The target was a DNA-binding protein from Pseudomonas: MSSTQANFVTHPSKNGRDAHNLSSLMERLTTLISRDLARMDNDADIQSLASLTDDQLLLEVISKSATLRSAMDERQLKKELRRAKAKQEFYEDLKEFGGTVKAKDAAVLLNATRQTVNNHIKNGKLIGIKDGTDYLIPAFQFLETGKVNHLEEILGLMSKCAPITQCSFFMASMVDEGKPYEARISVLRRGPTQQELDYIKRDAKLLLSHTAS

The starting antibody Fv, numbered sequentially along each chain, was: VH: EVQLQESGPSLVKPSQTLSLTCSVTGDSIKDDIWSWIRKFPGNKLEYMGYIMPNGVTYYHPSLKSRISITRDTSKNQHYLQLSSVTTEDTATYYCANGELEYWGEGTLVTVSA VL: DIVLTQSPATLSVTPGDSVSLSCRASQSVRSKLHWYQQKSHESPRLLIKYASQSMSGIPSRFSGSGSGTDFTLSINSVETEDFGMYFCQQDYDNPDTFGGGTKLEIK

In silico complex, binder last:
């Protein structure tokens, strides 16, 4: 019996979010495998793969994919793997702060047009992470409607920083006498004291200072 | 598996309010966007609006004065209300998730005197 | 609103024919263009998302291509179960919009 009849696994309702993540992962794997198969030199290689059992097929596709990828310089490959791992960890952290929204949904939250959202991203008034053909917009930037107070001002102090660095700044905890107590964005969302706001602005300026050459 | 099912009256008189319920099984509605779509006679599809996890809604501009989308997370249901209906609101109404991947079976609503 | 124009309105074909359905957007939707099949008395079924990504369980004879404003759904060797309505849909900007549909019917 072929395992191709079970191409997609969806978990029960209590795991709907987990089922969505699994579906997204399956799409990524399918895309990667399709790309690598498209690089194969001839139809005989494809036909020989099609004749394998499911277990043999999986092992052979992984092996051929690894061989194709190893044509990259080893140092470049190691760098790309570290980058991919860091990116994955960033998005896992971001989930704890509400994940991301689409640009069209950010427009609703801002009571604005999609073009306004794009302009805010380009002008450093809103964090948008470019992912393919669209932006992934960290949800922590929004209250029920409108932006978190002081967001634009603080982003202006970090205008030369990459979007992921800006997100990490907001997700990092405030420190009081050496002890972390609350993420900067959480402080901004609840309404910071003037002293808390001053510390956030100071730290944002220092971050730009360290990234200037 | 996520399943959606529309329910409500199949016949509504002009000037009344159309009220539909979407019951969702297989996942909680709390953390997703939920949408309403309708299909007119003649196979024209219209996106009506949605509700976000934080309760914020978006409505199609042509419906904004007459439409309300709400939800009850304790019942795992979301609702469509369309006021002041006319015969031009006769359509099959669908609920769906925000990505329009999971659709209800649809319910035909006829607006007739 | 972003207008999606589908052509042709009707395709009359014999099983085994290969066909292409066109969807043109009034402005760029980048890759935020999706294809649905709707058979009589059924709900719409998502076939292709993001212009070219086939959903799980969709026969390989269905494929999508294009970006920006011009998009194509191709069906290689149409089968009898493929007859019905096909819609494109964009979710690049609110409101989401659908094309007027292409009816695929037996000749």
């Amino acid at each position: 019996m072929s395992s191709t009849q079970a191409n997609f696994v969806t978990h029960p309702s209590k795991n709907g979010r987990d089922a969505h993540n699994l579906s997204s992962l399956m799409e990524r794997l399918t895309t990667l495998i399709s790309r690598d198969l498209a690089r194969m030199d001839n139809d005989a290689d494809i036909q020989s793969l099609a004749s394998l059992t499911d277990d043999q097929l999986l092992l052979e596709v992984i092996s051929k994919s690894a061989t194709l990828r190893s044509a990259m310089d080893e140092r470049q490959l190691k760098k790309e793997l570290r980058r991919a791992k860091a990116k994955q960890e960033f998005y896992e952290d971001l989930k704890e702060f509400g994940g991301t929204v689409k640009a069209k949904d950010a427009a609703v939250l801002l009571n604005a047009t999609r073009q306004t959202v794009n302009n805010h991203i380009k002008n450093g008034k809103l964090i948008g992470i470019k992912d393919g053909t669209d932006y992934l917009i960290p949800a922590f930037q929004f209250l029920e409607t409108g932006k978190v107070n002081h967001l634009e001002e603080i982003l202006g102090l970090m205008s030369k920083c990459a979007p992921i660095t800006q997100c990490s700044f907001f997700m990092a905890s405030m420190v009081d006498e050496g002890k972390p107590y609350e993420a900067r964005i959480s402080v901004l969302r609840r309404g910071p004291t003037q002293q808390e706001l001053d510390y956030i602005k100071r730290d944002a300026k220092l971050l730009l200072s360290h990234t200037a050459s | 598996e996520v399943q959606l099912q529309e329910s409500g009256p199949s016949l509504v008189k002009p000037s009344q309010t159309l009220s539909l319920t979407c019951s969702v099984t297989g996942d909680s509605i709390k953390d997703d966007i939920w949408s309403w779509i309708r299909k007119f006679p003649g196979n024209k599809l219209e996106y009506m609006g949605y509700i976000m996890p934080n309760g914020v809604t978006y409505y199609h501009p042509s419906l904004k004065s007459r439409i309300s989308i709400t939800r009850d997370t304790s019942k795992n249901q979301h609702y469509l209300q369309l006021s002041s209906v006319t015969t031009e609101d006769t359509a099959t109404y669908y609920c769906a998730n925000g990505e329009l991947e999971y659709w209800g079976e649809g319910t035909l609503v006829t607006v007739s005197a | 609103d972003i207008v999606l124009t589908q052509s042709p309105a009707t395709l009359s074909v014999t099983p085994g024919d290969s066909v292409s359905l066109s969807c043109r957007a009034s402005q760029s939707v980048r890759s935020k263009l999706h294809w649905y099949q709707q058979k009589s008395h059924e709900s719409p079924r998502l076939l292709i998302k993001y212009a070219s990504q086939s959903m799980s369980g969709i026969p390989s004879r269905f494929s999508g291509s294009g970006s920006g404003t011009d998009f194509t759904l191709s069906i290689n060797s149409v089968e009898t179960e493929d007859f019905g309505m096909y819609f494109c849909q964009q979710d690049y900007d609110n409101p989401d919009t659908f094309g007027g549909g292409t009816k695929l019917e037996i000749k």

All structures and binding changes described here are computational predictions rather than experimental observations.

The first mutant changed VH tyrosine 50 to threonine in CDR-H2 and ranked far lower than the starting design. Tyr50 had formed a hydrogen bond with target Asp105, whereas the mutant could not be placed reliably on the target. Threonine retains a hydroxyl but is probably too short to reach the same carboxylate. The starting design remained the incumbent.

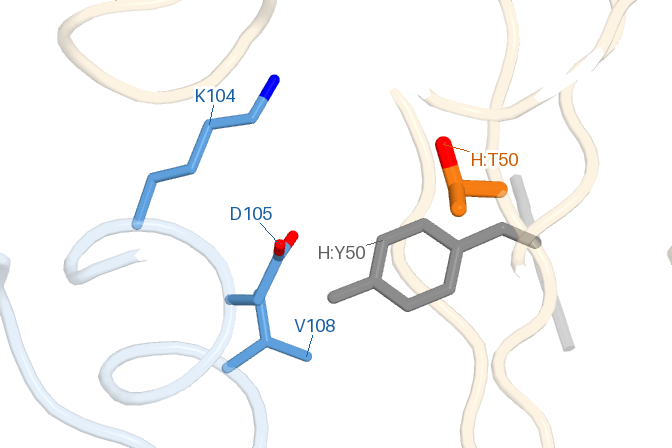
VH tyrosine 50 to threonine is shown near target Lys104, Asp105 and Val108, with the old side chain gray, the new one orange and target residues blue. Here and below, any dashes link polar atoms that lie close in one sampled model; a bond that most other predictions lack is treated as absent in the text.

Changing VL aspartate 93 to glutamine in CDR-L3 was predicted to weaken binding greatly. Asp93 had rested against target Arg114, and no dependable binding pose emerged after the mutation. Removing a negative charge beside the arginine may have cost a favorable attraction.

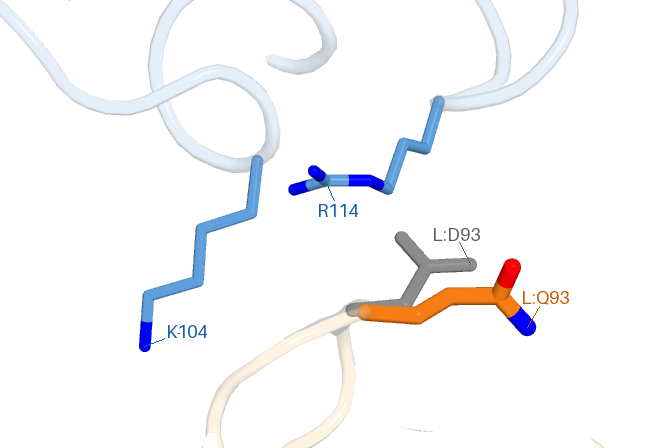
VL aspartate 93 to glutamine is overlaid on the earlier pose beside target Lys104 and Arg114.

Mutation of VL serine 56 to threonine in CDR-L2 was predicted to be harmless, with essentially no change in rank. The pose moved, but neither residue made a consistent contact with the target, so the added methyl group had no evident partner. The mutation was not retained.

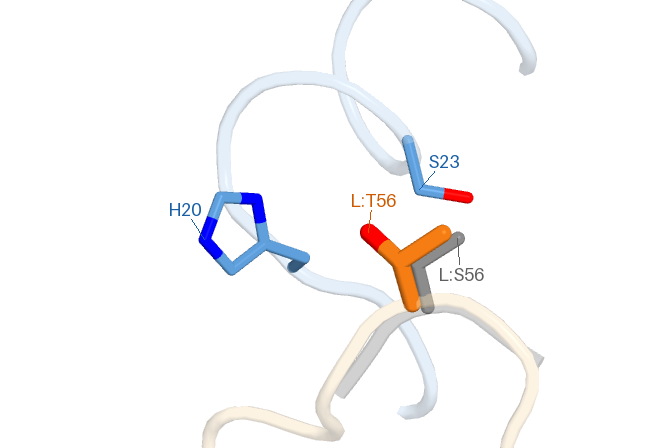
VL serine 56 to threonine is shown near target His20 and Ser23, with the old binder overlaid on the new pose.

The mutant carrying VH aspartate 31 to arginine in CDR-H1 ranked higher and became the incumbent. The charge reversal came with a shift in pose, but neither side chain engaged the target persistently. Direct contacts therefore did not explain the gain.

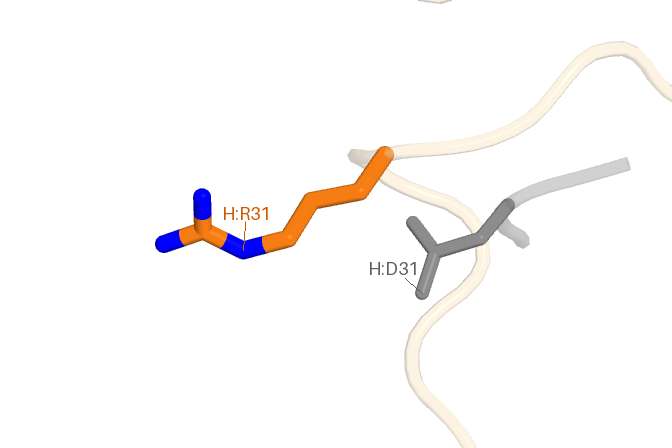
VH aspartate 31 to arginine is shown with no target residue close enough to be drawn.

On this background, VH threonine 57 to tryptophan in CDR-H2 was predicted to be harmful. Threonine had only grazed target Val108, and the much larger indole did no more. The pose shifted, although the local contacts gave no clear reason for the decline.

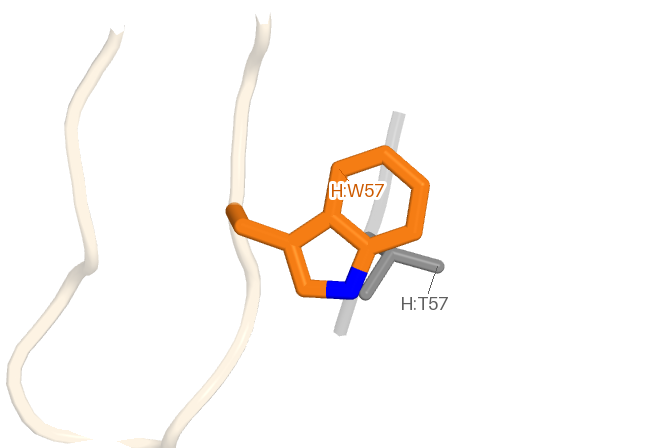
VH threonine 57 to tryptophan is shown with no target residue within drawing range.

A triple mutant combined VH valine 56 to glycine and VH tyrosine 58 to lysine, both in CDR-H2, with VL aspartate 91 to methionine in CDR-L3. It ranked far below the incumbent and had no well-defined pose. Val56 had lain against target Leu109 and Glu144, Tyr58 had covered target Val108, and Asp91 had formed a salt bridge with target Lys102. Nonpolar packing and a charge pair were thus disturbed together, and their costs could not be separated.

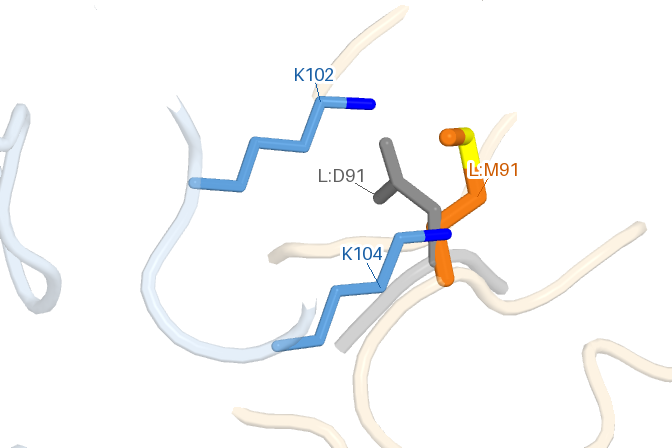
VL aspartate 91 to methionine is superimposed on the earlier pose near target Lys102 and Lys104.

Changing VH tyrosine 50 to histidine was predicted to strengthen binding, and the mutation was carried forward. Histidine preserved the hydrogen bond to target Asp105, and in the adjusted pose VL Asn94 also bonded to that aspartate. Taken with the threonine result, this suggested that the position needed a donor long enough to reach Asp105, and that the compact imidazole allowed a better fit than the phenol.

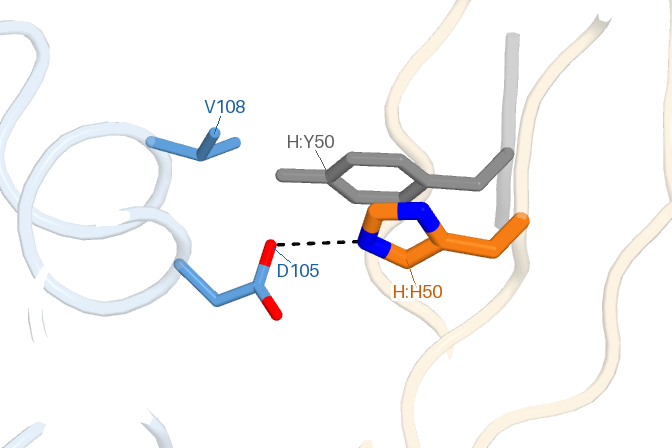
VH tyrosine 50 to histidine is shown beside target Asp105 and Val108.

The combination of VH arginine 31 to serine, VH tyrosine 58 to isoleucine and VL aspartate 93 to glutamine ranked lower. Ser31 settled against target Lys95 and Gly98, where arginine had only skimmed Lys95 and Glu96, and Ile58 maintained the contact with target Val108. Gln93, however, left target Arg114 and merely brushed Lys104.

The shifted pose gained hydrogen bonds elsewhere, but VH Glu99 lost its salt bridge to target Lys102, VH Met52 left target Val108, and VL Asn94 lost its bond to the target Lys104 backbone. The result agreed with the earlier cost of Gln93 without isolating it.

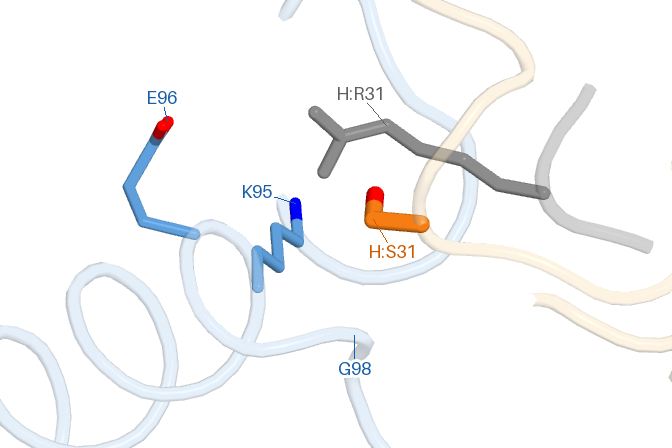
VH arginine 31 to serine is shown with target Lys95, Glu96 and Gly98.

Pairing VH arginine 31 to tyrosine with VH methionine 52 to lysine in CDR-H2 was predicted to be very harmful. No reliable complex was obtained. Arg31 had been marginal to the interface, whereas Met52 had lain across target Asp105, Val108 and Leu109. Placing a charge against this partly hydrophobic patch was a plausible cause, although the tyrosine may also have contributed.

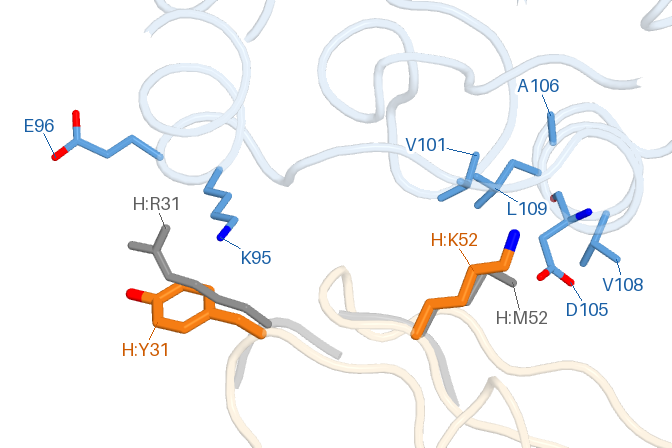
VH arginine 31 to tyrosine and methionine 52 to lysine are overlaid on the earlier pose near target Lys95, Glu96, Asp105, Val108 and Leu109.

Another mutant carried VH isoleucine 29 to valine in CDR-H1, VH asparagine 54 to threonine in CDR-H2 and VL lysine 32 to asparagine in CDR-L1. It ranked higher, and all three mutations passed into the incumbent. Position 29 made no lasting target contact in either form. Thr54 packed against target Leu109 and Phe142, a nonpolar surface suited to its methyl group, whereas asparagine had made only glancing contact with Leu109 and Leu143. Asn32 replaced a salt bridge to target Asp134 with a hydrogen bond, while removing a positive charge from beside target Lys102.

As the pose moved, VH His50 packed against target Asp105, VH Pro53 against target Gly98 and VL framework Pro8 against target Phe8. VH Tyr58 left target Val108, and hydrogen bonds from VL Arg30 to the target Thr133 backbone and from VL Tyr92 to target Arg114 were lost. Better packing and reduced repulsion may have outweighed these losses, but no single mutation could be credited.

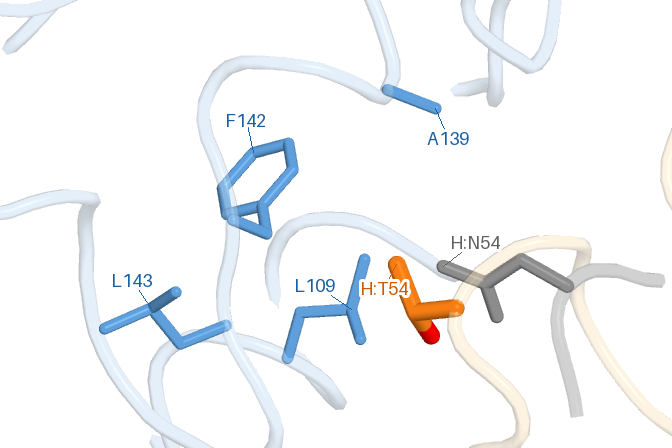
VH asparagine 54 to threonine is shown among target Leu109, Ala139, Phe142 and Leu143.

Together, VH methionine 52 to phenylalanine, VH threonine 54 to asparagine and VL aspartate 93 to glutamate were predicted to weaken binding. Phe52 covered the same target residues as methionine. Asn54 exchanged packing on target Leu109 and Phe142 for a hydrogen bond to the Leu143 backbone. Asp93 had by now formed a salt bridge with target Arg114, but Glu93 only brushed Arg114 and Lys104, suggesting that length mattered as well as charge. Despite new contacts elsewhere, VH His50 lost its packing on target Asp105 and VL Asn94 its bond to the target Lys104 backbone.

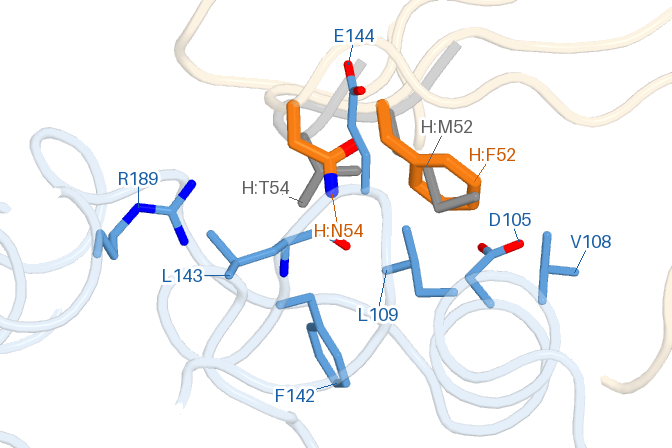
VH methionine 52 to phenylalanine and threonine 54 to asparagine are shown near target Asp105, Val108, Leu109, Phe142 and Leu143.

A mutant with VL asparagine 32 to aspartate, VL aspartate 91 to methionine and VL tyrosine 92 to glycine ranked far lower. Asp32 formed a salt bridge with target Lys102 but placed a like charge beside target Asp134, its former hydrogen-bond partner. Met91 gave up the Lys102 salt bridge and bonded through its backbone to target Lys104. Gly92, in CDR-L3, lost the packing and backbone hydrogen bond that tyrosine had made with target Arg114. VL Arg30 also came close to that similarly charged arginine, and VL framework packing on target Phe8 disappeared. Position 32, lying between opposite target charges, appeared best served by a neutral polar residue.

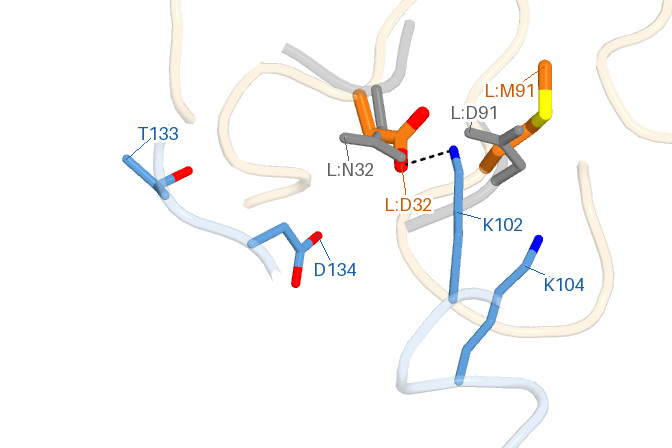
VL asparagine 32 to aspartate and aspartate 91 to methionine are shown with target Lys102, Lys104, Thr133 and Asp134.

The double mutation of VH arginine 31 to lysine and VH proline 53 to glutamine in CDR-H2 was predicted to be helpful and gave a new incumbent. In the preceding incumbent, Arg31 had formed a salt bridge with target Glu96 while lying close to the positive charge of target Lys95. Lys31 kept the salt bridge and packing, avoided that close approach and added a backbone hydrogen bond to Lys95.

Pro53 had simply rested on target Gly98. Gln53 also reached target Ala139 and hydrogen-bonded to the backbone of Gly98 and Thr100, a loop well suited to an amide partner. In addition, VH Asp27 formed a salt bridge with target Lys95, and VH Thr54 extended its packing to target Leu143. Either mutation, or both, could have produced the gain.

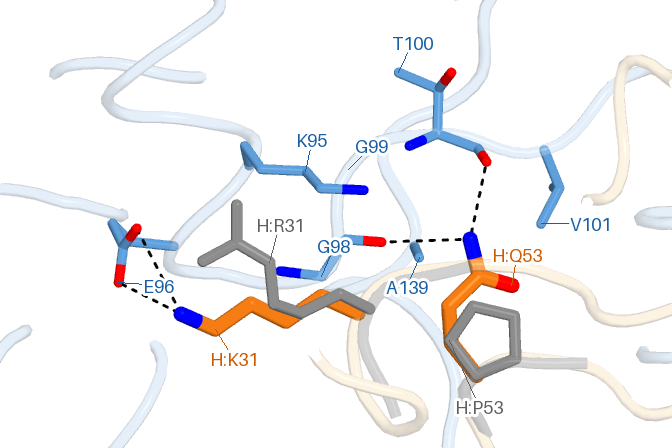
VH arginine 31 to lysine and proline 53 to glutamine are shown near target Lys95, Glu96, Gly98, Thr100 and Ala139.

Combining VH methionine 52 to lysine with VL asparagine 94 to tryptophan in CDR-L3 was predicted to weaken binding sharply. The binding mode became uncertain. Asn94 had packed against target Lys104 and hydrogen-bonded to its backbone and to Asp105, an arrangement that a bulky indole was unlikely to reproduce. Lys52 again introduced a charge where methionine had covered target Val108 and Leu109.

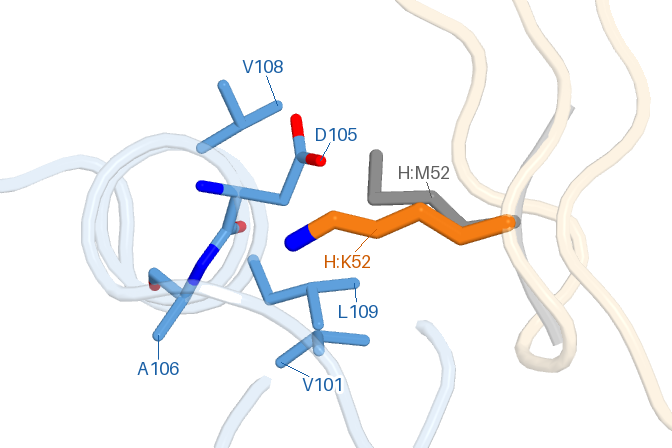
VH methionine 52 to lysine is overlaid on the earlier pose beside target Asp105, Val108 and Leu109.

With VH aspartate 32 to tryptophan in CDR-H1 and VL asparagine 94 to tyrosine, the design ranked far lower. Trp32 lost the salt bridge to target Lys95 and found no stable replacement contact. Tyr94 still bonded to target Asp105 and packed against Lys104 and Val108, but lacked the bond to the Lys104 backbone. In the altered pose, VH Asp27 and Lys31 also lost their polar links to target Lys95, suggesting that disruption had spread through CDR-H1.

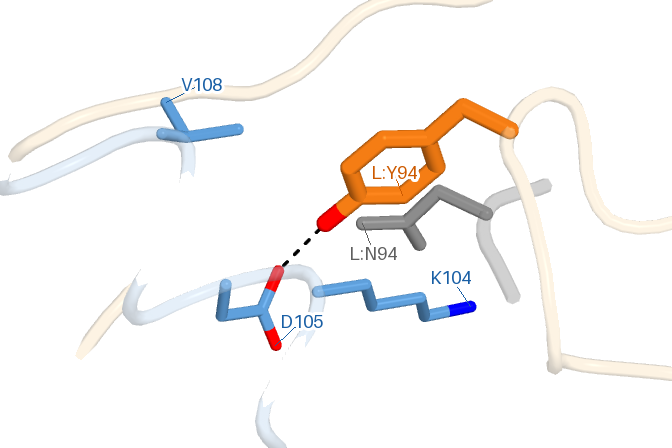
VL asparagine 94 to tyrosine is shown with target Lys104, Asp105 and Val108.

Changing VH methionine 52 to phenylalanine together with VL asparagine 94 to aspartate was predicted to be strongly harmful. No trustworthy pose was found. Phenylalanine had earlier preserved the methionine's contacts, which cast suspicion on Asp94 without establishing its role. Aspartate resembles asparagine in size, but it lacks the amide donor and would be expected to repel target Asp105.

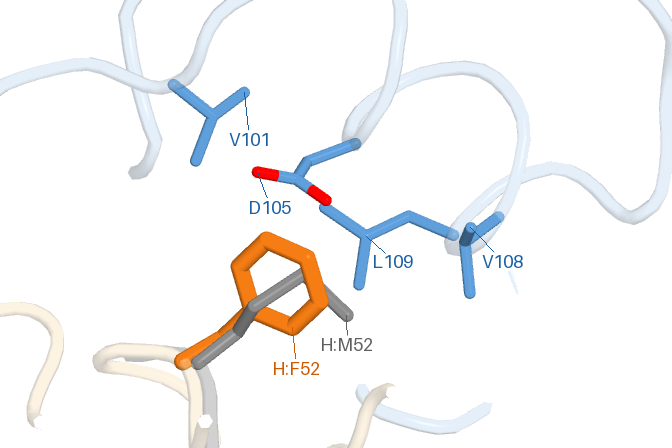
VH methionine 52 to phenylalanine is superimposed on the earlier pose near target Val101, Asp105, Val108 and Leu109.

The mutant pairing VH valine 56 to arginine with VL asparagine 94 to tryptophan ranked far below the incumbent and could not be positioned with confidence. Arginine might have complemented target Glu144, but it replaced a compact nonpolar group that also packed against Leu109. Trp94 again removed the amide linking target Lys104 and Asp105, so the effect of Arg56 remained unresolved.

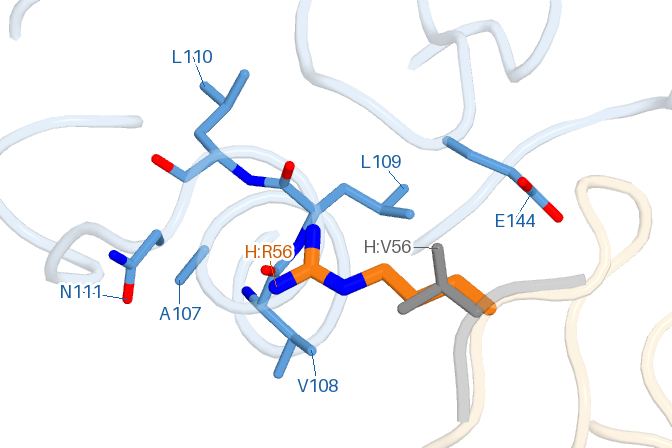
VH valine 56 to arginine is overlaid on the earlier pose near target Val108, Leu109 and Glu144.

The best design overall was the mutant that introduced VH Lys31 and Gln53, and it also retained VH Val29, His50 and Thr54 and VL Asn32. It ranked far higher than the starting design and had a confidently predicted interface.

Its sequence was: VH: EVQLQESGPSLVKPSQTLSLTCSVTGDSVKKDIWSWIRKFPGNKLEYMGHIMQTGVTYYHPSLKSRISITRDTSKNQHYLQLSSVTTEDTATYYCANGELEYWGEGTLVTVSA VL: DIVLTQSPATLSVTPGDSVSLSCRASQSVRSNLHWYQQKSHESPRLLIKYASQSMSGIPSRFSGSGSGTDFTLSINSVETEDFGMYFCQQDYDNPDTFGGGTKLEIK

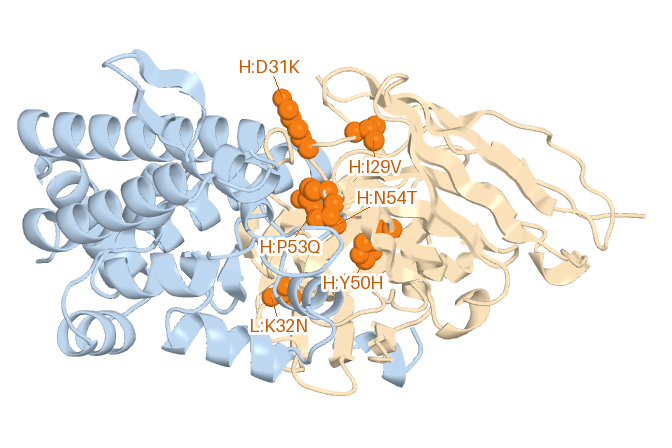
The final complex is shown with the target pale blue, the binder pale orange and side chains that differ from the start as orange spheres.

The predictions favored acidic partners for the target's basic residues: VL Asp91 for Lys102, VL Asp96 for Lys104, VL Asp93 for Arg114, and VH Asp27 and Asp32 for Lys95. Target Glu96 was matched by VH Lys31. Hydrogen-bond donors of suitable size were favored at VH His50 and VL Asn94 for target Asp105, at VH Gln53 for the target Gly98 and Thr100 backbone, and at VL Asn32 for target Asp134. Uncharged packing groups at VH Met52, Thr54 and Val56 covered target Val108, Leu109, Phe142 and Leu143, while VL Tyr92 lay against target Arg114. The VL framework also contacted the target between Gln5 and His11, partly through backbone hydrogen bonds, although those framework residues were never mutated.

The predictions disfavored shortening VH position 50 to threonine, adding tryptophan at VH position 57 and replacing VL Asp93 with glutamine. With less certainty, because the mutations came in groups, they also argued against positive charges on the hydrophobic patch, charged residues at VL position 32, loss of the acid at VL position 91 or VH position 32, and bulky or acidic replacements for VL Asn94.